# Matching an antibody Fv to an SCP2 domain-containing protein

How do you bind a surface where charged, polar and hydrophobic groups sit side by side? Covering a polar group strips away its water, so a binder has to repay that cost while also fitting the local shape. That is the problem posed by this site, made mostly of strands and loops, on an SCP2 domain-containing protein from Cytobacillus.

Every structure and outcome here is computed, and none is confirmed by experiment.

Target sequence: MKEVTAAFIHEVKTKGHLAVFLKGVTFTLCIRTKDKILCIRFQNGDVKICTPEPTDTYDVLITGTEERICSILMGNEKLRSAIRAKNILVDSTFRRLLFLESLFLLSKQRVS

Starting Fv: VH: QITLKESGPTLVKPTQTLTLTCTFSGFPLNRVSMSISWIRQPPGKALEWLASINKNDEKDYNPSLKSRLTVTKDTSKNQVVLTMTNMDPVDTATYYCARGREYRFDYWGQGTLVTVSS VL: DIQMTQSPSSLSTSVGDRVTITCRASQDIIFLLAWYQQKPGKAPKLLIYDTDKLQSGVASRFSGSGSGTDFTFTISSLQPEDVATYFCQQYTLTSTTFGQGTKLEIK

A model of the two together, with the target as the first chain:
Amino acid sequence: MKEVTAAFIHEVKTKGHLAVFLKGVTFTLCIRTKDKILCIRFQNGDVKICTPEPTDTYDVLITGTEERICSILMGNEKLRSAIRAKNILVDSTFRRLLFLESLFLLSKQRVS
Amino acid sequence: QITLKESGPTLVKPTQTLTLTCTFSGFPLNRVSMSISWIRQPPGKALEWLASINKNDEKDYNPSLKSRLTVTKDTSKNQVVLTMTNMDPVDTATYYCARGREYRFDYWGQGTLVTVSS
Amino acid sequence: DIQMTQSPSSLSTSVGDRVTITCRASQDIIFLLAWYQQKPGKAPKLLIYDTDKLQSGVASRFSGSGSGTDFTFTISSLQPEDVATYFCQQYTLTSTTFGQGTKLEIK
């Protein structure tokens, strides 16, 4: 999961058209599996892995199996399709849900 | 210290509306996955979830009771209010409020028994 | 709605025995299952969440396992203070529902 998340962040930072997409965007996404939690902070064009803190507010929580979460981060599965199939849970405003779905798909990693 | 306490009437007549208040302290309702929930337990029977409300005022209701339930919050007072209409003797139960953290209930109030009887 | 079926409905066993309680979900709930203890006249107490994670301050003799639809709660060595009703809870986005409970007694 950590490697796939790092690859996602790399794609987002290196694709210039996605930088415009992230301008003015500030929120915290946390991703939870059974054994791990990983948070991603979006801060006005910057994107980084962060350590979850008990007092932090976070805006979006995705819960699921590592397999499904990795598939979504790689752009291989739509976020809303995974929710409909009951393979993951997402706590989010609708606007942020759609933003993340688009971002994961647009940052799709090429098979090499 | 995290606490939750239920308050309201202990006796209600059939057809009346029940209003219960949950007063909580020791934590802010500051995460989207954190909620205050109402759960009831009829004497000797299983727990039944009624309603939940989160920081964004997003509400979820038990589908079988949805037409009778309203949950609201006042964050300035750390209070959540449950309203249940058209009470019936089968609604006699202990009513709990609880903190939902990532969809599990880690802290509960002591509960209040509400009896519905003429 | 997701139905939660517990078994057994009650059991009576001796101090020091291993206790096993099962919970079956009517649909796949992945790992989103908790176990609670409730003593008479008291509020429920969360013991285990996310199938197998011990809540802070809970004794290590309590454990959970399973995935998907079939879940197990275990007390490795029953203590006198463990006399209670135990129940499971599923907490997926669509709703939350509780098992009907297992009453545990010491014979």

Numbering runs sequentially along each chain rather than following an antibody scheme. Binder residues are labelled heavy or light. Each step is compared with the template, meaning the best design so far.

## Step 1: light Thr92→Val

As far as predicted binding goes, light Thr92→Val is detrimental. The mutation swaps a hydroxyl for a methyl in CDR-L3. Neither the start nor the variant can be placed reliably on the target, so contacts cannot explain the difference. The start remains the template.

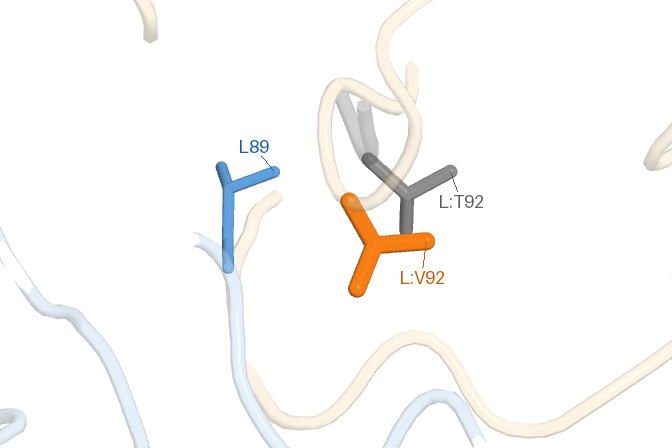
Light Thr92→Val and target Leu89, with the old side chain gray, the new one orange and the target blue. Dashes in these pictures mark polar contacts in a single prediction; the description keeps to bonds found in a majority of the models.

## Step 2: light Ile30→His and Leu93→Gly

The prediction is that light Ile30→His with Leu93→Gly greatly strengthens binding. The Fv now takes up a well-defined position. Light His30, in CDR-L1, rests against target Thr65, while light Gly93, in CDR-L3, grazes target Ile83, Lys86, Ile88 and Leu89.

Histidine may suit this polar loop, and glycine may remove obstructing bulk, but their contributions cannot be separated. Both enter the template.

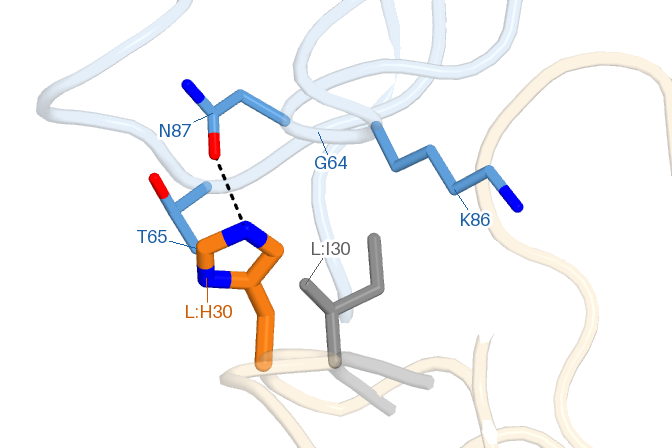
Light Ile30→His with target Gly64, Thr65, Lys86 and Asn87.

## Step 3: light Phe31→Pro

Light Phe31→Pro is modelled as strongly affinity-reducing. In the template, this CDR-L1 ring lies across target Thr33, Lys34, Gly64 and Thr65, spanning two loops. With proline, no reliable binding mode emerges. Proline probably cannot cover the same surface, and it may also distort the backbone. Phenylalanine stays.

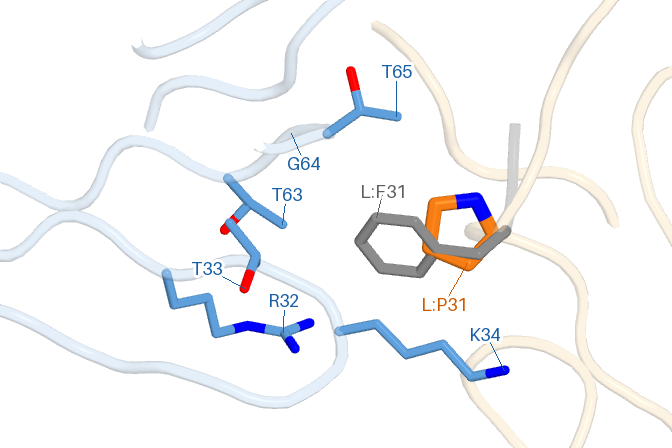
Light Phe31→Pro, overlaid on the template's pose, with target Thr33, Lys34, Gly64 and Thr65.

## Step 4: light Phe31→Trp and Ser95→Arg

Should light Phe31→Trp and Ser95→Arg be made, recognition of the target is expected to deteriorate. Tryptophan keeps the contacts with target Thr33, Lys34 and Gly64 but loses Thr65. In CDR-L3, serine brushes target Lys86, whereas arginine finds no consistent partner.

A new salt bridge between light Lys53 and target Asp35 does not rescue the pair. Either the larger ring or the added charge could be responsible, and neither is kept.

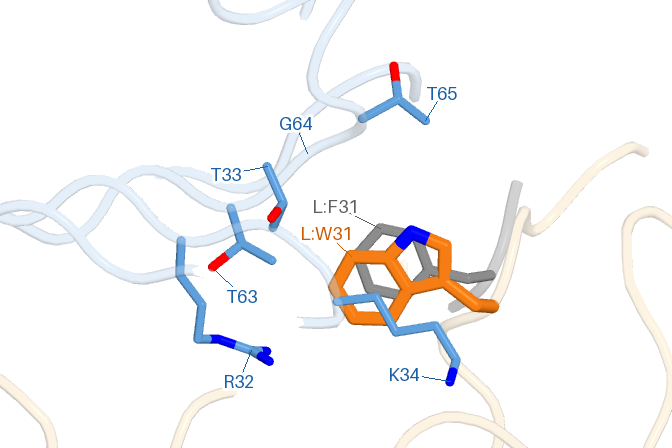
Light Phe31→Trp with target Thr33, Lys34, Gly64 and Thr65.

## Step 5: heavy Glu102→Leu

The heavy Glu102→Leu variant has far weaker predicted binding than the template. This CDR-H3 glutamate forms a salt bridge with target Arg32, hydrogen-bonds to Thr63 and lies against Leu61 and Leu89. Leucine could offer hydrophobic contact but neither polar interaction, which may be why the variant has no dependable placement. Glutamate stays.

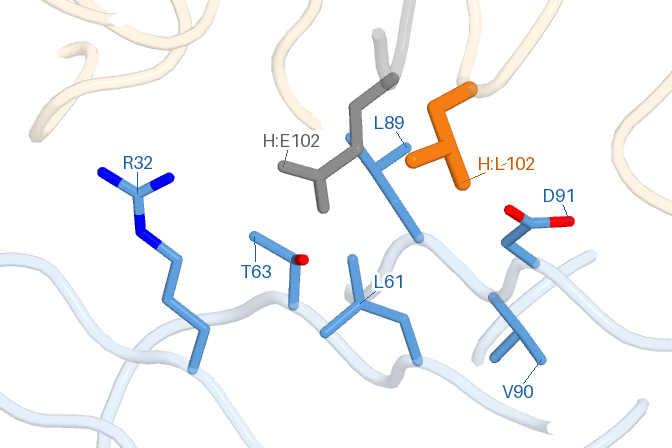
Heavy Glu102→Leu with target Arg32, Leu61, Thr63 and Leu89.

## Step 6: light Thr92→Val

Light Thr92→Val, made in the current template, strengthens computed binding. Threonine only skims target Lys86, while valine packs against it, plausibly using the lysine's hydrocarbon stem. Light His30 also gains a hydrogen bond to the backbone of target Lys86.

Valine is carried forward. The contrast with step 1 suggests that it helps only once the neighbouring loops are seated on the target.

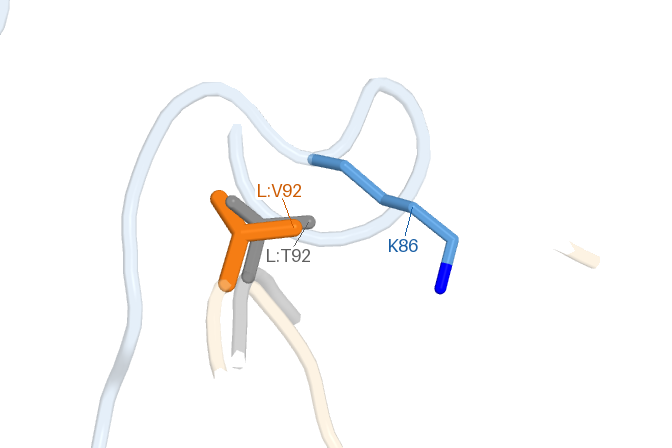
Light Thr92→Val beside target Lys86.

## Step 7: light His30→Met

For predicted binding, light His30→Met is detrimental. Methionine preserves the packing against target Thr65 and Asn87 and adds Gly64, but it loses the hydrogen bond to the Lys86 backbone. That directional bond appears to be worth more than the extra packing, so histidine stays.

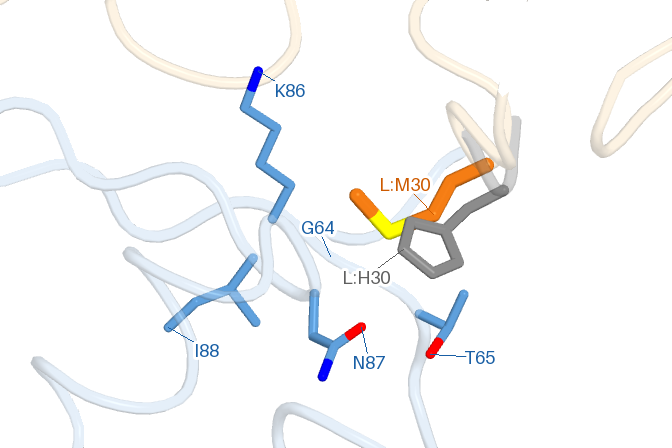
Light His30→Met with target Gly64, Thr65, Lys86 and Asn87.

## Step 8: heavy Val32→Asn and light His30→Ser

The expectation is that heavy Val32→Asn with light His30→Ser greatly weakens binding. In the template, the CDR-H1 valine sits against target Asp59, and the histidine engages target Thr65, Lys86 and Asn87. The variant's position is uncertain. Serine may be too short and asparagine too polar, but the pair does not show which matters more. Both are dropped.

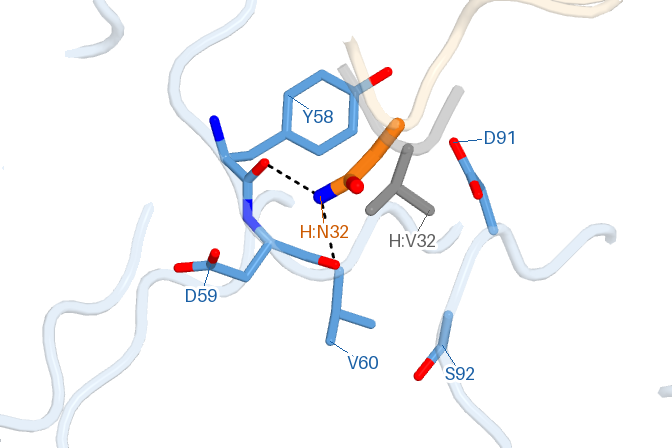
Heavy Val32→Asn with target Tyr58, Asp59 and Asp91.

## Step 9: light Phe31→Ile and Asp50→Trp

Light Phe31→Ile with Asp50→Trp is computed to be strongly affinity-reducing. The pair removes both the ring covering target Thr33, Lys34 and Thr63 through Thr65 and the CDR-L2 salt bridge to target Arg32. No convincing complex remains. Either loss could account for that, as could tryptophan's bulk, and the template stands.

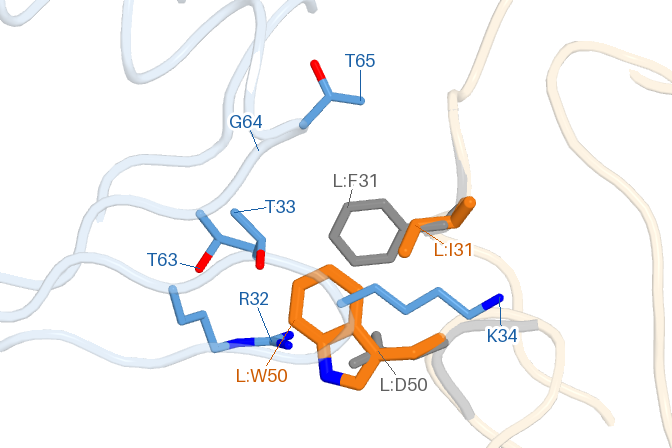
Light Phe31→Ile and Asp50→Trp, overlaid on the template's pose, with target Arg32 through Lys34 and Thr63 through Thr65.

## Step 10: heavy Glu58→Trp and light Asp50→Glu

With heavy Glu58→Trp and light Asp50→Glu, recognition is predicted to deteriorate sharply. Heavy Glu58, in CDR-H2, touches target Thr93 and hydrogen-bonds to its backbone. Tryptophan instead meets target Arg80, Ile83 and Arg84. Light Glu50 retains the salt bridge to target Arg32.

Elsewhere, light Tyr91 gains packing against target Leu89, but heavy Ser33 loses its contact with target Tyr58. The hydrogen bonds from heavy Glu102 to target Thr63 and from light His30 to target Lys86 also disappear. Such scattered changes suggest that the whole Fv shifts, though neither mutation can be singled out. Neither is kept.

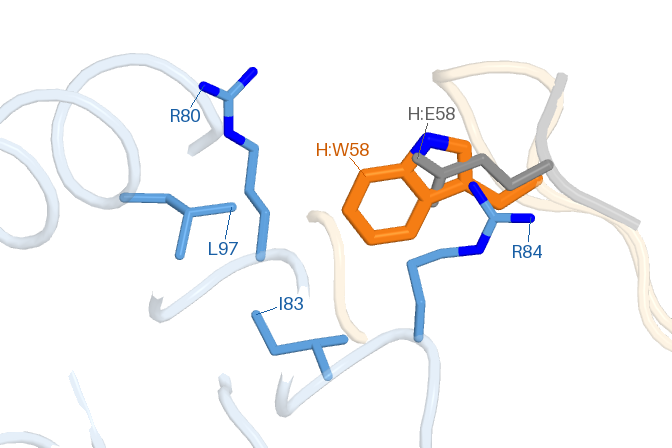
Heavy Glu58→Trp, with the template overlaid on the new pose, near target Arg80, Ile83, Arg84 and Leu97.

## Step 11: light Val92→Ser

The light Val92→Ser variant is modelled as binding far more weakly than the template. Serine trades valine's packing against target Lys86 for a hydrogen bond to that residue's backbone, while light His30 loses its own bond there. Threonine also lacks valine's snug contact, so a nonpolar side chain seems preferable in this binding mode. Valine stays.

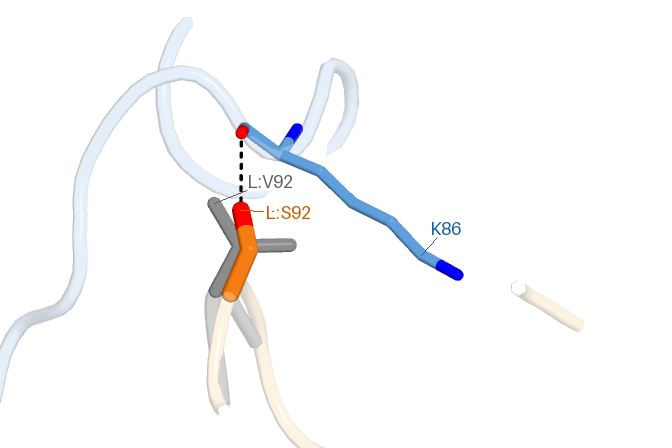
Light Val92→Ser beside target Lys86.

## Step 12: heavy Glu102→Gly and light Val92→Thr

Heavy Glu102→Gly with light Val92→Thr greatly weakens predicted binding. Glycine removes the side chain serving target Arg32, Leu61, Thr63 and Leu89, along with a possible repulsion from target Asp91. Threonine replaces the valine that meets target Lys86.

The variant cannot be positioned reliably. Since the step 2 design docks with light Thr92 and differs only at heavy position 102, this points to the missing glutamate. The template is unchanged.

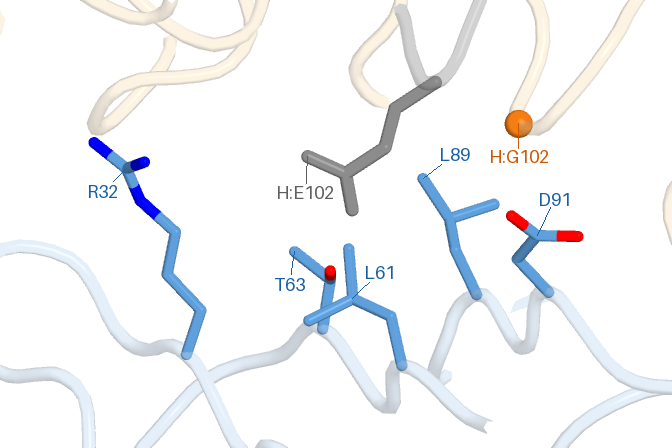
Heavy Glu102→Gly with target Arg32, Leu61, Thr63, Leu89 and Asp91.

## Step 13: light Asp50→Thr

As far as modelled binding goes, light Asp50→Thr is severely detrimental. Neutral threonine cannot reproduce the salt bridge to target Arg32, and the Fv loses its defined placement. This single mutation suggests that the negative charge matters, even with heavy Glu102 available to the same arginine. Aspartate stays.

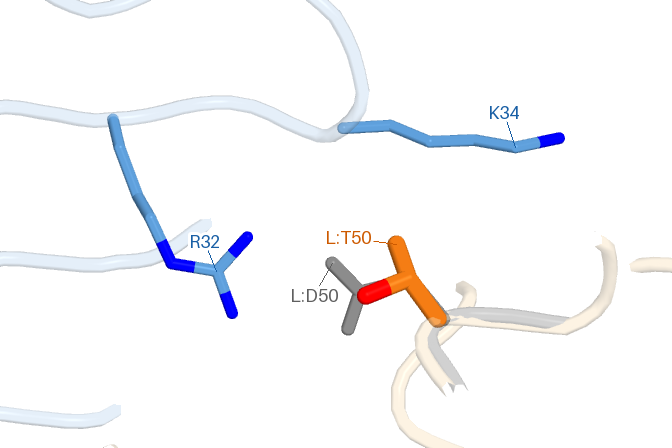
Light Asp50→Thr, overlaid on the template's pose, with target Arg32 and Lys34.

## Step 14: light Phe31→Asn and Asp52→Glu

The prediction is that light Phe31→Asn with Asp52→Glu weakens binding greatly. A small amide replaces the ring spanning two target loops, and the CDR-L2 acid paired with target Lys34 grows by one carbon. No trustworthy arrangement results. Lost aromatic packing would fit steps 3 and 9, but altered salt-bridge geometry may contribute. Both mutations are dropped.

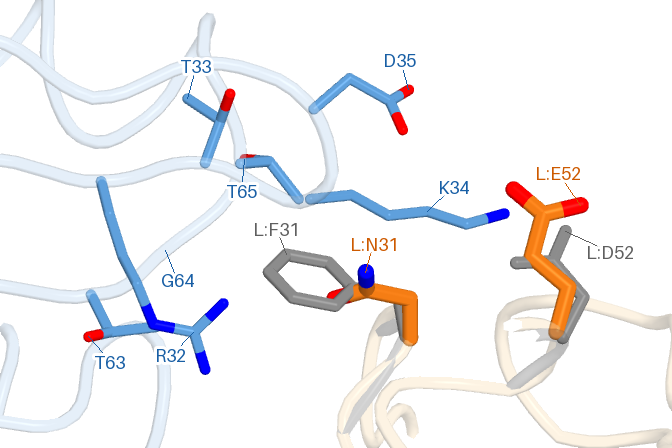
Light Phe31→Asn and Asp52→Glu, overlaid on the template's pose, with target Arg32 through Asp35 and Thr63 through Thr65.

## Step 15: light Tyr91→Gly

Light Tyr91→Gly is predicted to be affinity-enhancing. Both residues at this CDR-L3 position make only glancing contact with target Leu89, so the contacts do not explain the gain. Removing the ring may let nearby loops settle. Glycine joins the template.

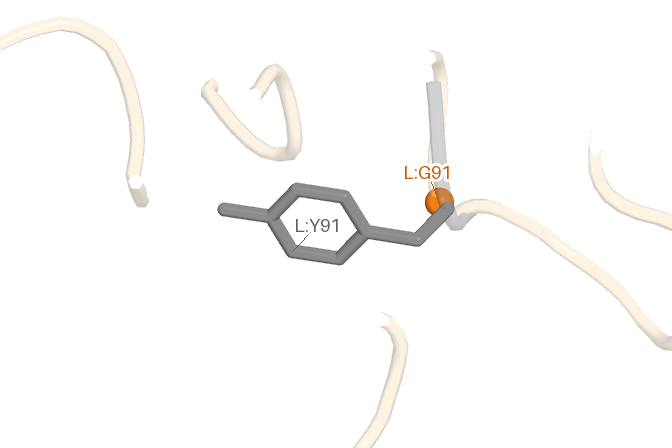
Light Tyr91→Gly, with no target residue close enough to be drawn.

## The resulting design

The best design in the series carries light Ile30→His, Tyr91→Gly, Thr92→Val and Leu93→Gly, with the heavy chain unchanged. Its predicted binding is far better than that of the start, and its interface is modelled with confidence.

Final Fv: VH: QITLKESGPTLVKPTQTLTLTCTFSGFPLNRVSMSISWIRQPPGKALEWLASINKNDEKDYNPSLKSRLTVTKDTSKNQVVLTMTNMDPVDTATYYCARGREYRFDYWGQGTLVTVSS VL: DIQMTQSPSSLSTSVGDRVTITCRASQDIHFLLAWYQQKPGKAPKLLIYDTDKLQSGVASRFSGSGSGTDFTFTISSLQPEDVATYFCQQGVGTSTTFGQGTKLEIK

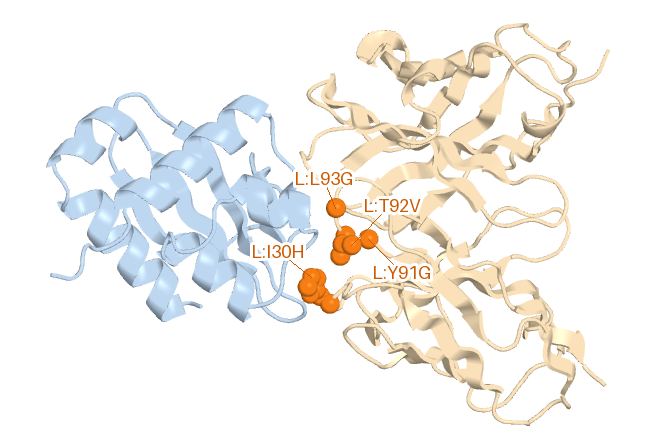
The final complex, with the target pale blue, the binder pale orange and the side chains that differ from the start as orange spheres.

## What this target wants from a binder

The predictions favor acids facing target Arg32: aspartate at light 50, and glutamate at heavy 102, which also reaches target Leu61, Thr63 and Leu89. They favor phenylalanine at light 31 across the target loops bearing Lys34 and Gly64. At target Lys86, they favor histidine at light 30 for a backbone hydrogen bond and valine at light 92 for packing. Glycine is preferred to tyrosine at light 91, while glycine at light 93 is supported only as part of a pair.

Light Asp52 pairs with target Lys34, heavy Val32 lies against target Tyr58, Asp59 and Asp91, and heavy Glu58 contacts target Thr93 and the Phe94 backbone. These three binder residues look worth keeping, although none is tested alone.

The predictions argue against neutralizing the acids at target Arg32, replacing the light Phe31 ring or putting a hydroxyl at light 92. Be wary, too, of any new contact that costs an existing hydrogen bond.